Student: What surface of the target does this nanobody cover? The target is a DUF1952 domain-containing protein from Chloroflexota.

Target sequence: MFERIVRGIPLWLFREYIEQIGAEGKDDGWLHGEGWRARLTQIEDFEIGSLRVGQVRLEFEGEADSVAGAMAALEPKLMRGGG

Starting nanobody: QVQLQESGGGVVGPGGSLRLACAFSGRTSIGYIVAWFRQTPGEERDFVAAIDWPDGATSYGDFVEGRFTITRDNAKNTVNLQMNFLKPEDTADYYCAALSFFSNTNEFDYWGQGTQVTVSS

In silico complex, binder last:
């Protein structure tokens, strides 16, 4: 299990990015790729002063090499999703 | 590993201006929510200003009253705080802090060492 908080990207776009790296949604609430699966959960916004930033919890499960490969493919998309 | 270093502090008269810079090294400031805080001895740290990523939305503490502006300079890899119409009450150590768009916690991960601002009456 590998878990992170991702900020500044809406859930629908985050899901699109995970699908672009090879995942497909299943009835179990997970997005499934080859050797891995990911789950996205909308959580409470990060707040400081009047600033509110959306947060999504990302959970990865699977074979270590497969998860590492999926993360490497996903990370550049997340850096560009807000801009 | 990200390191933050503040600069631009100093001594100024009431009504004066200073520009603080928070310089990133090791990584770019892109992908970080960046905030400025200030602290006087014996008091809690006060929120001054924040700028988000990716949209660049900003937030300010109530005491700022439109006098400060936070900006991100991608070319210089800094986050700057322009401070105008300074008052003696603004005298404090000013710290910048950064929170990655991609982390395990809601706490700021990286902090600078601080830069002193003194507004003498």

Tutor: It covers a strand near the target's N terminus, a largely hydrophobic hairpin, and a helical stretch near the C terminus. Every structure and binding outcome here is computed, not measured. Numbering runs sequentially along each chain, with no antibody scheme. Mutations are always in the binder, and each variant is compared with the parent, the best design so far.

Student: Is the variant with S to E at position 103 and N to D at position 106 worth pursuing?

Tutor: No, it is predicted to bind worse. Both original CDR3 side chains hydrogen-bond to target R7, and N106 also to target Q55. E103 keeps only the backbone bond to target I5, while D106 hardly reaches anything. Acids near an arginine look attractive, but neither forms a salt bridge.

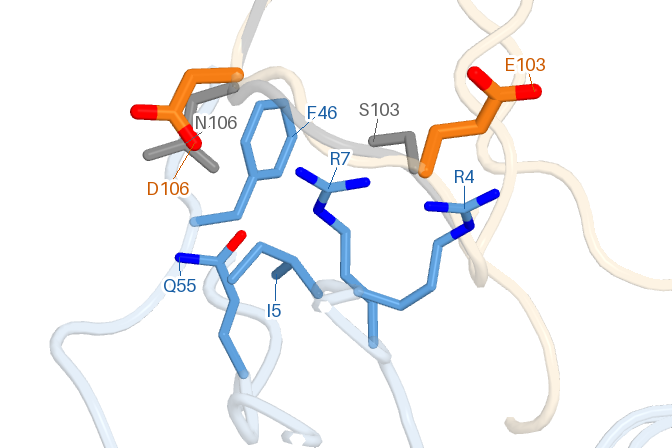
S to E at position 103 and N to D at position 106 near target I5, R7 and Q55, with old side chains gray, new ones orange and target residues blue. In every panel, a dashed line is a polar contact in that particular model; some don't hold up in repeat predictions, and the text doesn't count them.

Student: What do S to G at position 59 and N to T at position 104 do to affinity?

Tutor: They raise predicted affinity, and this becomes the parent. In CDR2, G59 gives up hydrogen bonds to target I48 and S50, but the backbone of binder Y60 gains one to S50. T104 still rests against target R4, without the former hydrogen bond. Glycine may let the hairpin settle closer, though neither mutation is tested alone.

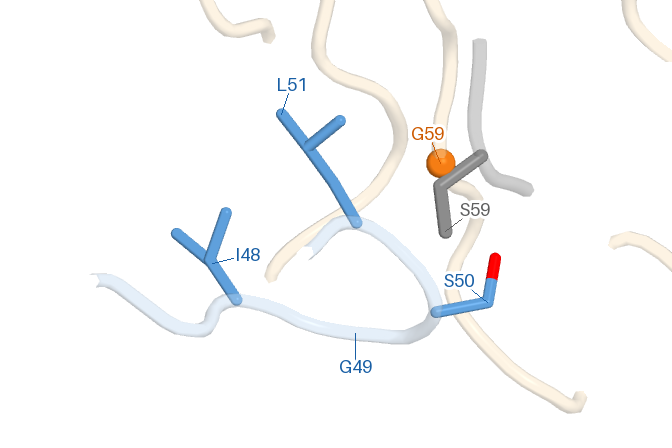
S to G at position 59, beside target I48, S50 and L51.

Student: Does G to P at position 59 help or hurt?

Tutor: It hurts badly in the prediction. G59 only grazes target S50 and L51, and with proline no reliable bound arrangement emerges. Its rigid ring and missing amide hydrogen may be incompatible with the backbone there.

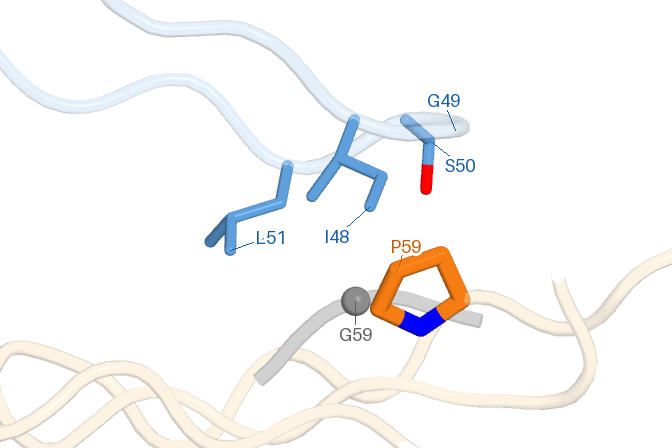
G to P at position 59, beside target S50 and L51.

Student: Are G to T at position 59, L to P at position 99 and N to D at position 106 expected to increase affinity?

Tutor: No, a large decrease is expected. In the parent, L99 and N106 both engage target R7 and F46, whereas this variant cannot be placed with confidence. Proline could distort CDR3, but any of the three might contribute.

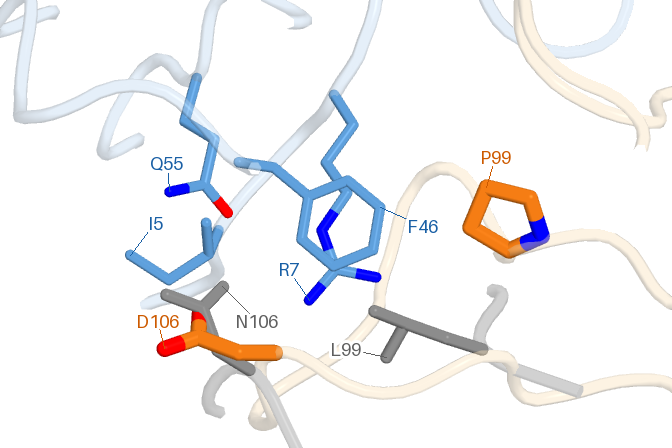
L to P at position 99 and N to D at position 106, near target R7 and F46.

Student: Where does F to N at position 101 stand relative to the parent?

Tutor: Ahead in predicted binding, so it is carried forward. F101 lies against target V6, L78 and M79. N101 gives those up, keeps the backbone bond to target R7 and now nestles against that residue. A smaller polar side chain apparently suits this spot, despite the lost hydrophobic contact.

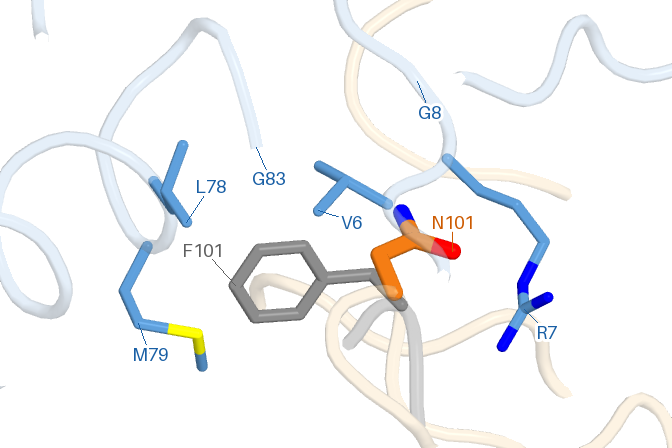
F to N at position 101, among target V6, R7, L78 and M79.

Student: Would Y to L at position 32 and N to R at position 106 strengthen the grip?

Tutor: No, the modelled grip weakens. R106 touches target I5 instead of bonding to target R7 and leaning on F46, perhaps because the two arginines repel. In CDR1, L32 loses the tyrosine's faint contact with target M79.

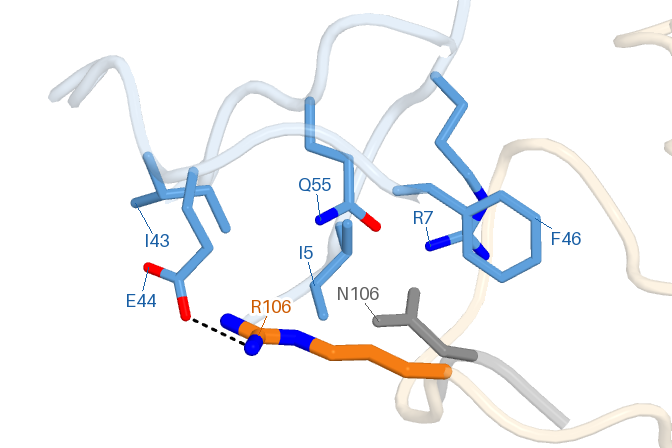
N to R at position 106, near target I5, R7 and F46.

Student: Is the variant with D to S at position 52, L to I at position 99 and F to I at position 102 worth pursuing?

Tutor: Yes, it is predicted to bind better and becomes the parent. S52 keeps target L51 but lets go of V53, and I99 meets target R7 and F46 as leucine does. I102 trades target V6 and L58 for E75 and M79 on the helix, retaining R4, M71 and L78. Binder Y32 also settles against M79. This comparison cannot divide the credit.

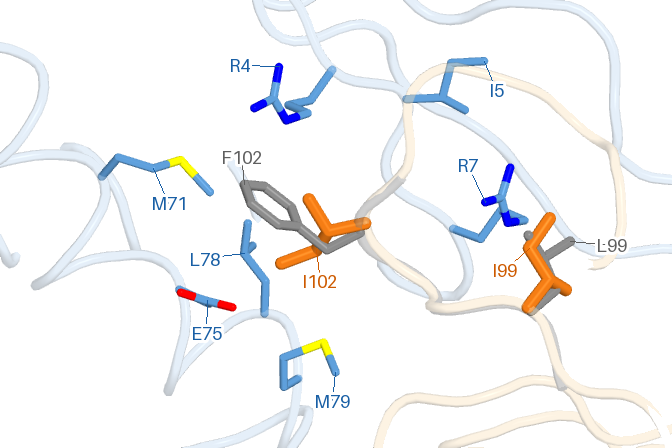
L to I at position 99 and F to I at position 102, with target R7, M71, E75, L78 and M79.

Student: What does I to F at position 102 do to affinity?

Tutor: It reduces predicted affinity. The restored ring reaches target V6 and L58 again but loses M79, and binder W53 and N101 each lose a hydrogen bond to the target backbone. This reversal isolates a benefit of isoleucine, whose compactness may let other residues seat properly.

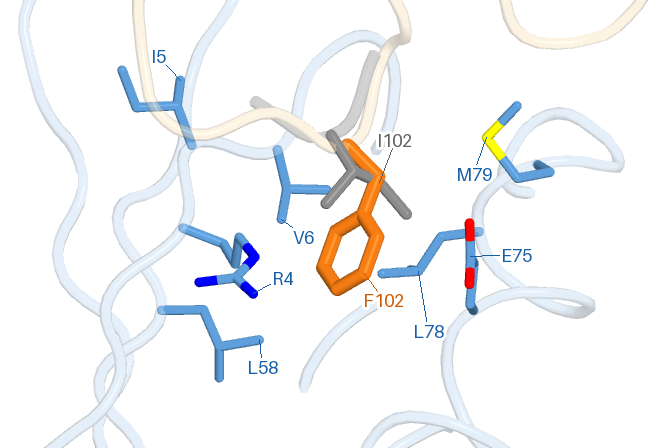
I to F at position 102, among target V6, L58, L78 and M79.

Student: Do I to M at position 30 and T to E at position 105 help or hurt?

Tutor: They hurt predicted binding. Position 30 only skims target M79 either way. E105 gains a bond from its backbone to target R7, and binder Y60 pairs with the backbone of target S50, so the contacts don't explain the decline.

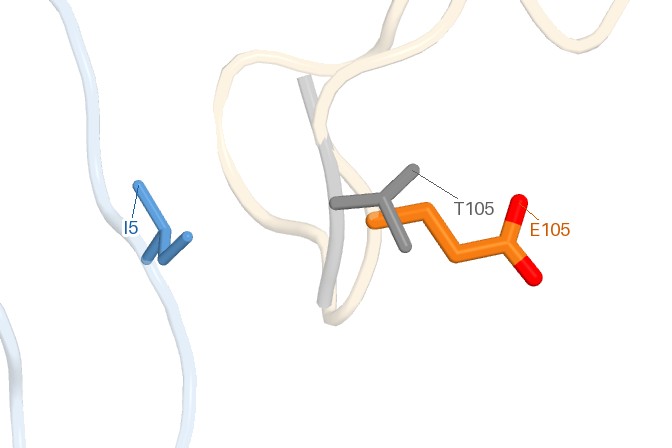
T to E at position 105, near target I5.

Student: Is I to T at position 99 expected to increase affinity?

Tutor: No, a steep drop is expected. T99 hydrogen-bonds to target R7 but loses isoleucine's packing against R7 and F46. Binder S103 also loses its bond to R7, and binder N106 its contact with F46. Hydrophobic bulk seems to matter more here than an added polar bond.

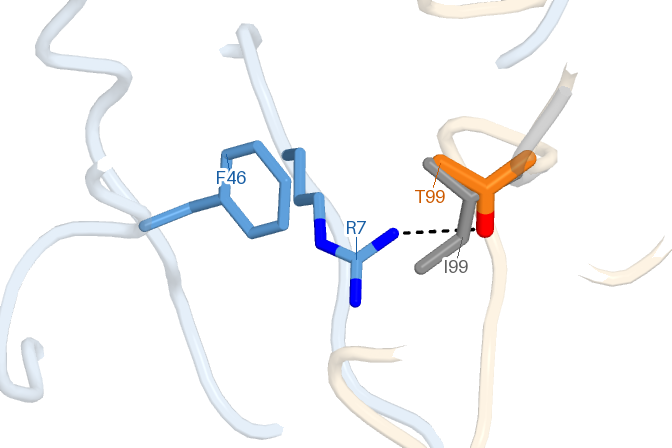
I to T at position 99, beside target R7 and F46.

Student: Where does the variant with R to N at position 27, S to G at position 52 and S to Y at position 103 stand?

Tutor: Far behind the parent in predicted binding. N27 loses a marginal contact with target E75, and G52 scarcely reaches target L51. Y103 keeps the backbone pairing with target I5 but, like glutamate earlier, lacks serine's bond to target R7. The losses may add up.

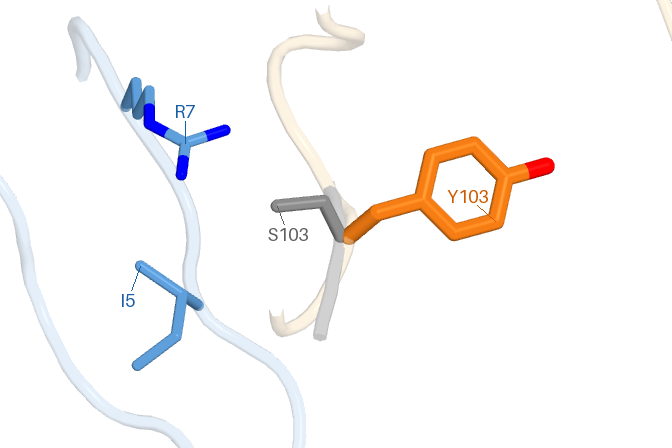
S to Y at position 103, beside target I5 and R7.

Student: Would G to P at position 31 and T to A at position 104 strengthen the grip?

Tutor: No, the computed grip is much weaker. G31 makes a backbone hydrogen bond with target M79, which disappears with proline, and binder Y32 and W53 lose their hold on M79 too. A104 retains little of threonine's contact with target R4. A reshaped CDR1 is plausible, but alanine may share the blame.

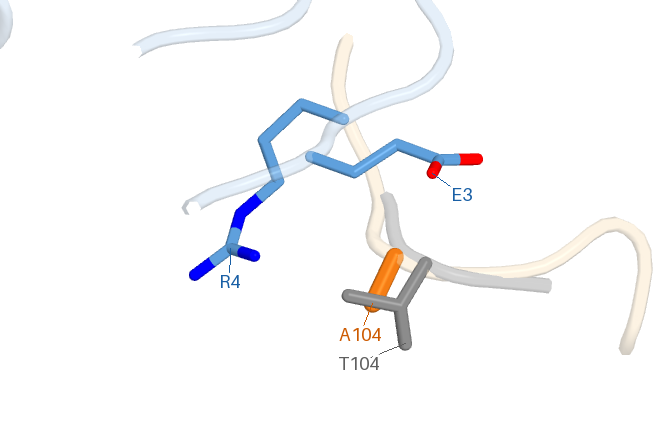
T to A at position 104, near target E3 and R4.

Student: Is the variant with W to N at position 53 and N to M at position 101 worth pursuing?

Tutor: No, it is predicted to bind worse. W53 bonds to the backbone of target M79 and lies against R80, while N53 merely brushes nearby glycines. M101 keeps the backbone pairing with target R7, but its side chain cannot donate asparagine's additional hydrogen bond.

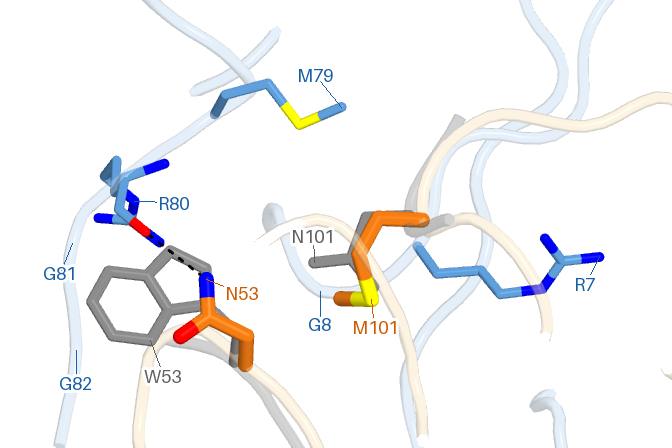
W to N at position 53 and N to M at position 101, near target R7, M79 and R80.

Student: What does N to R at position 101 do to affinity?

Tutor: It lowers computed affinity. R101 keeps its hold on target R7, adds bonds to the backbone of target L78 and G81, and touches I9 and M79. Meanwhile binder Y32, W53 and P54 each lose a contact. The long side chain may gain its contacts by crowding the neighboring loops.

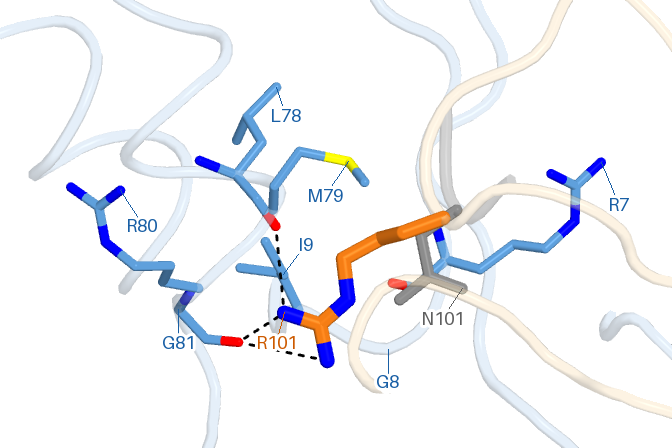
N to R at position 101, among target R7, I9, L78, M79 and G81.

Student: Do Y to P at position 32 and T to D at position 104 help or hurt?

Tutor: They hurt predicted binding severely. D104 adds a salt bridge to target R4, but P32 contacts target R7 in place of M79. Binder S52 also loses target L51, and binder W53 its bond to M79. Proline may disturb the loops, so the salt bridge's own value remains unclear.

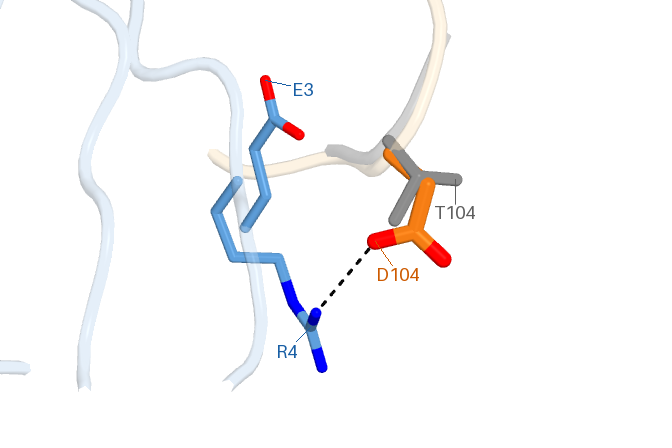
T to D at position 104, near target E3 and R4.

Student: Is R to N at position 27 alone expected to increase affinity?

Tutor: No, a decrease is expected. R27 loses only a glancing contact with target E75, yet binder W53 and N101 also lose bonds to the target backbone. Arginine may offer longer-range attraction or support CDR1. The earlier triple falls further, suggesting that its other mutations add harm.

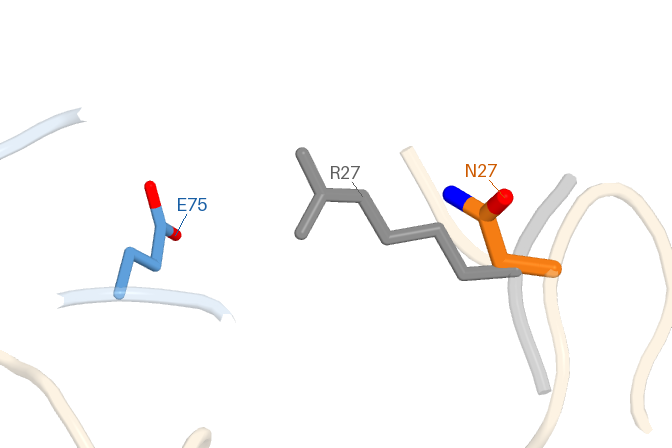
R to N at position 27, near target E75.

Student: Where does the variant with I to E at position 30 and S to M at position 100 stand?

Tutor: Behind the parent in modelled binding. I30 hardly meets the target, whereas E30 touches target G81. M100 keeps the backbone bond to target R7 and adds contact with M79. These gains don't account for the result, though partly burying a charge could be costly.

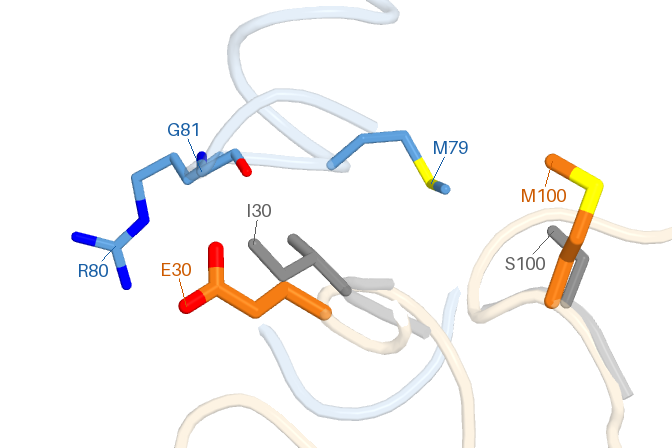
I to E at position 30 and S to M at position 100, near target M79, R80 and G81.

Student: Which design is best overall?

Tutor: The one carrying S52, G59, I99, N101, I102 and T104. It is predicted to bind far better than the start, with a confidently modelled interface.

Its sequence: QVQLQESGGGVVGPGGSLRLACAFSGRTSIGYIVAWFRQTPGEERDFVAAISWPDGATGYGDFVEGRFTITRDNAKNTVNLQMNFLKPEDTADYYCAAISNISTTNEFDYWGQGTQVTVSS

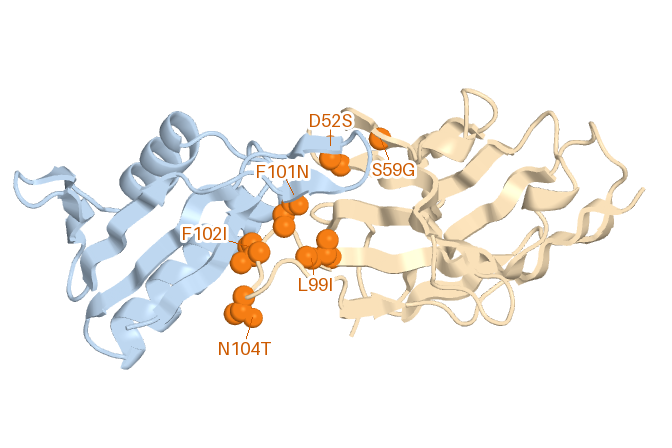
The final complex, with the target pale blue, the binder pale orange and side chains that differ from the start as orange spheres.

Student: What does this target want from a binder?

Tutor: The predictions favor a CDR3 whose backbone pairs with target I5 and R7, with compact polar side chains around that arginine: binder N101, S103 and N106. They favor branched hydrophobic residues alongside, I99 against target F46 and I102 against the helix, while T104 rests on target R4.

Binder I33, F37, F47 and F108 cover the hairpin's hydrophobic residues, although no variant tests them, and the small S52 and G59 sit beside it. Around target M79, the favored arrangement is binder G31 bonding through its backbone, with aromatics at 32 and 53 and R27 retained nearby.

The predictions disfavor proline at 59, threonine at 99, bulky residues at 101 and phenylalanine at 102. Variants with proline at 31, 32 or 99, a larger residue at 103 or a charge at 106 also fare worse, though always alongside other mutations. Extra contacts are not enough, especially when they cost the existing hold on target R7, F46 or M79.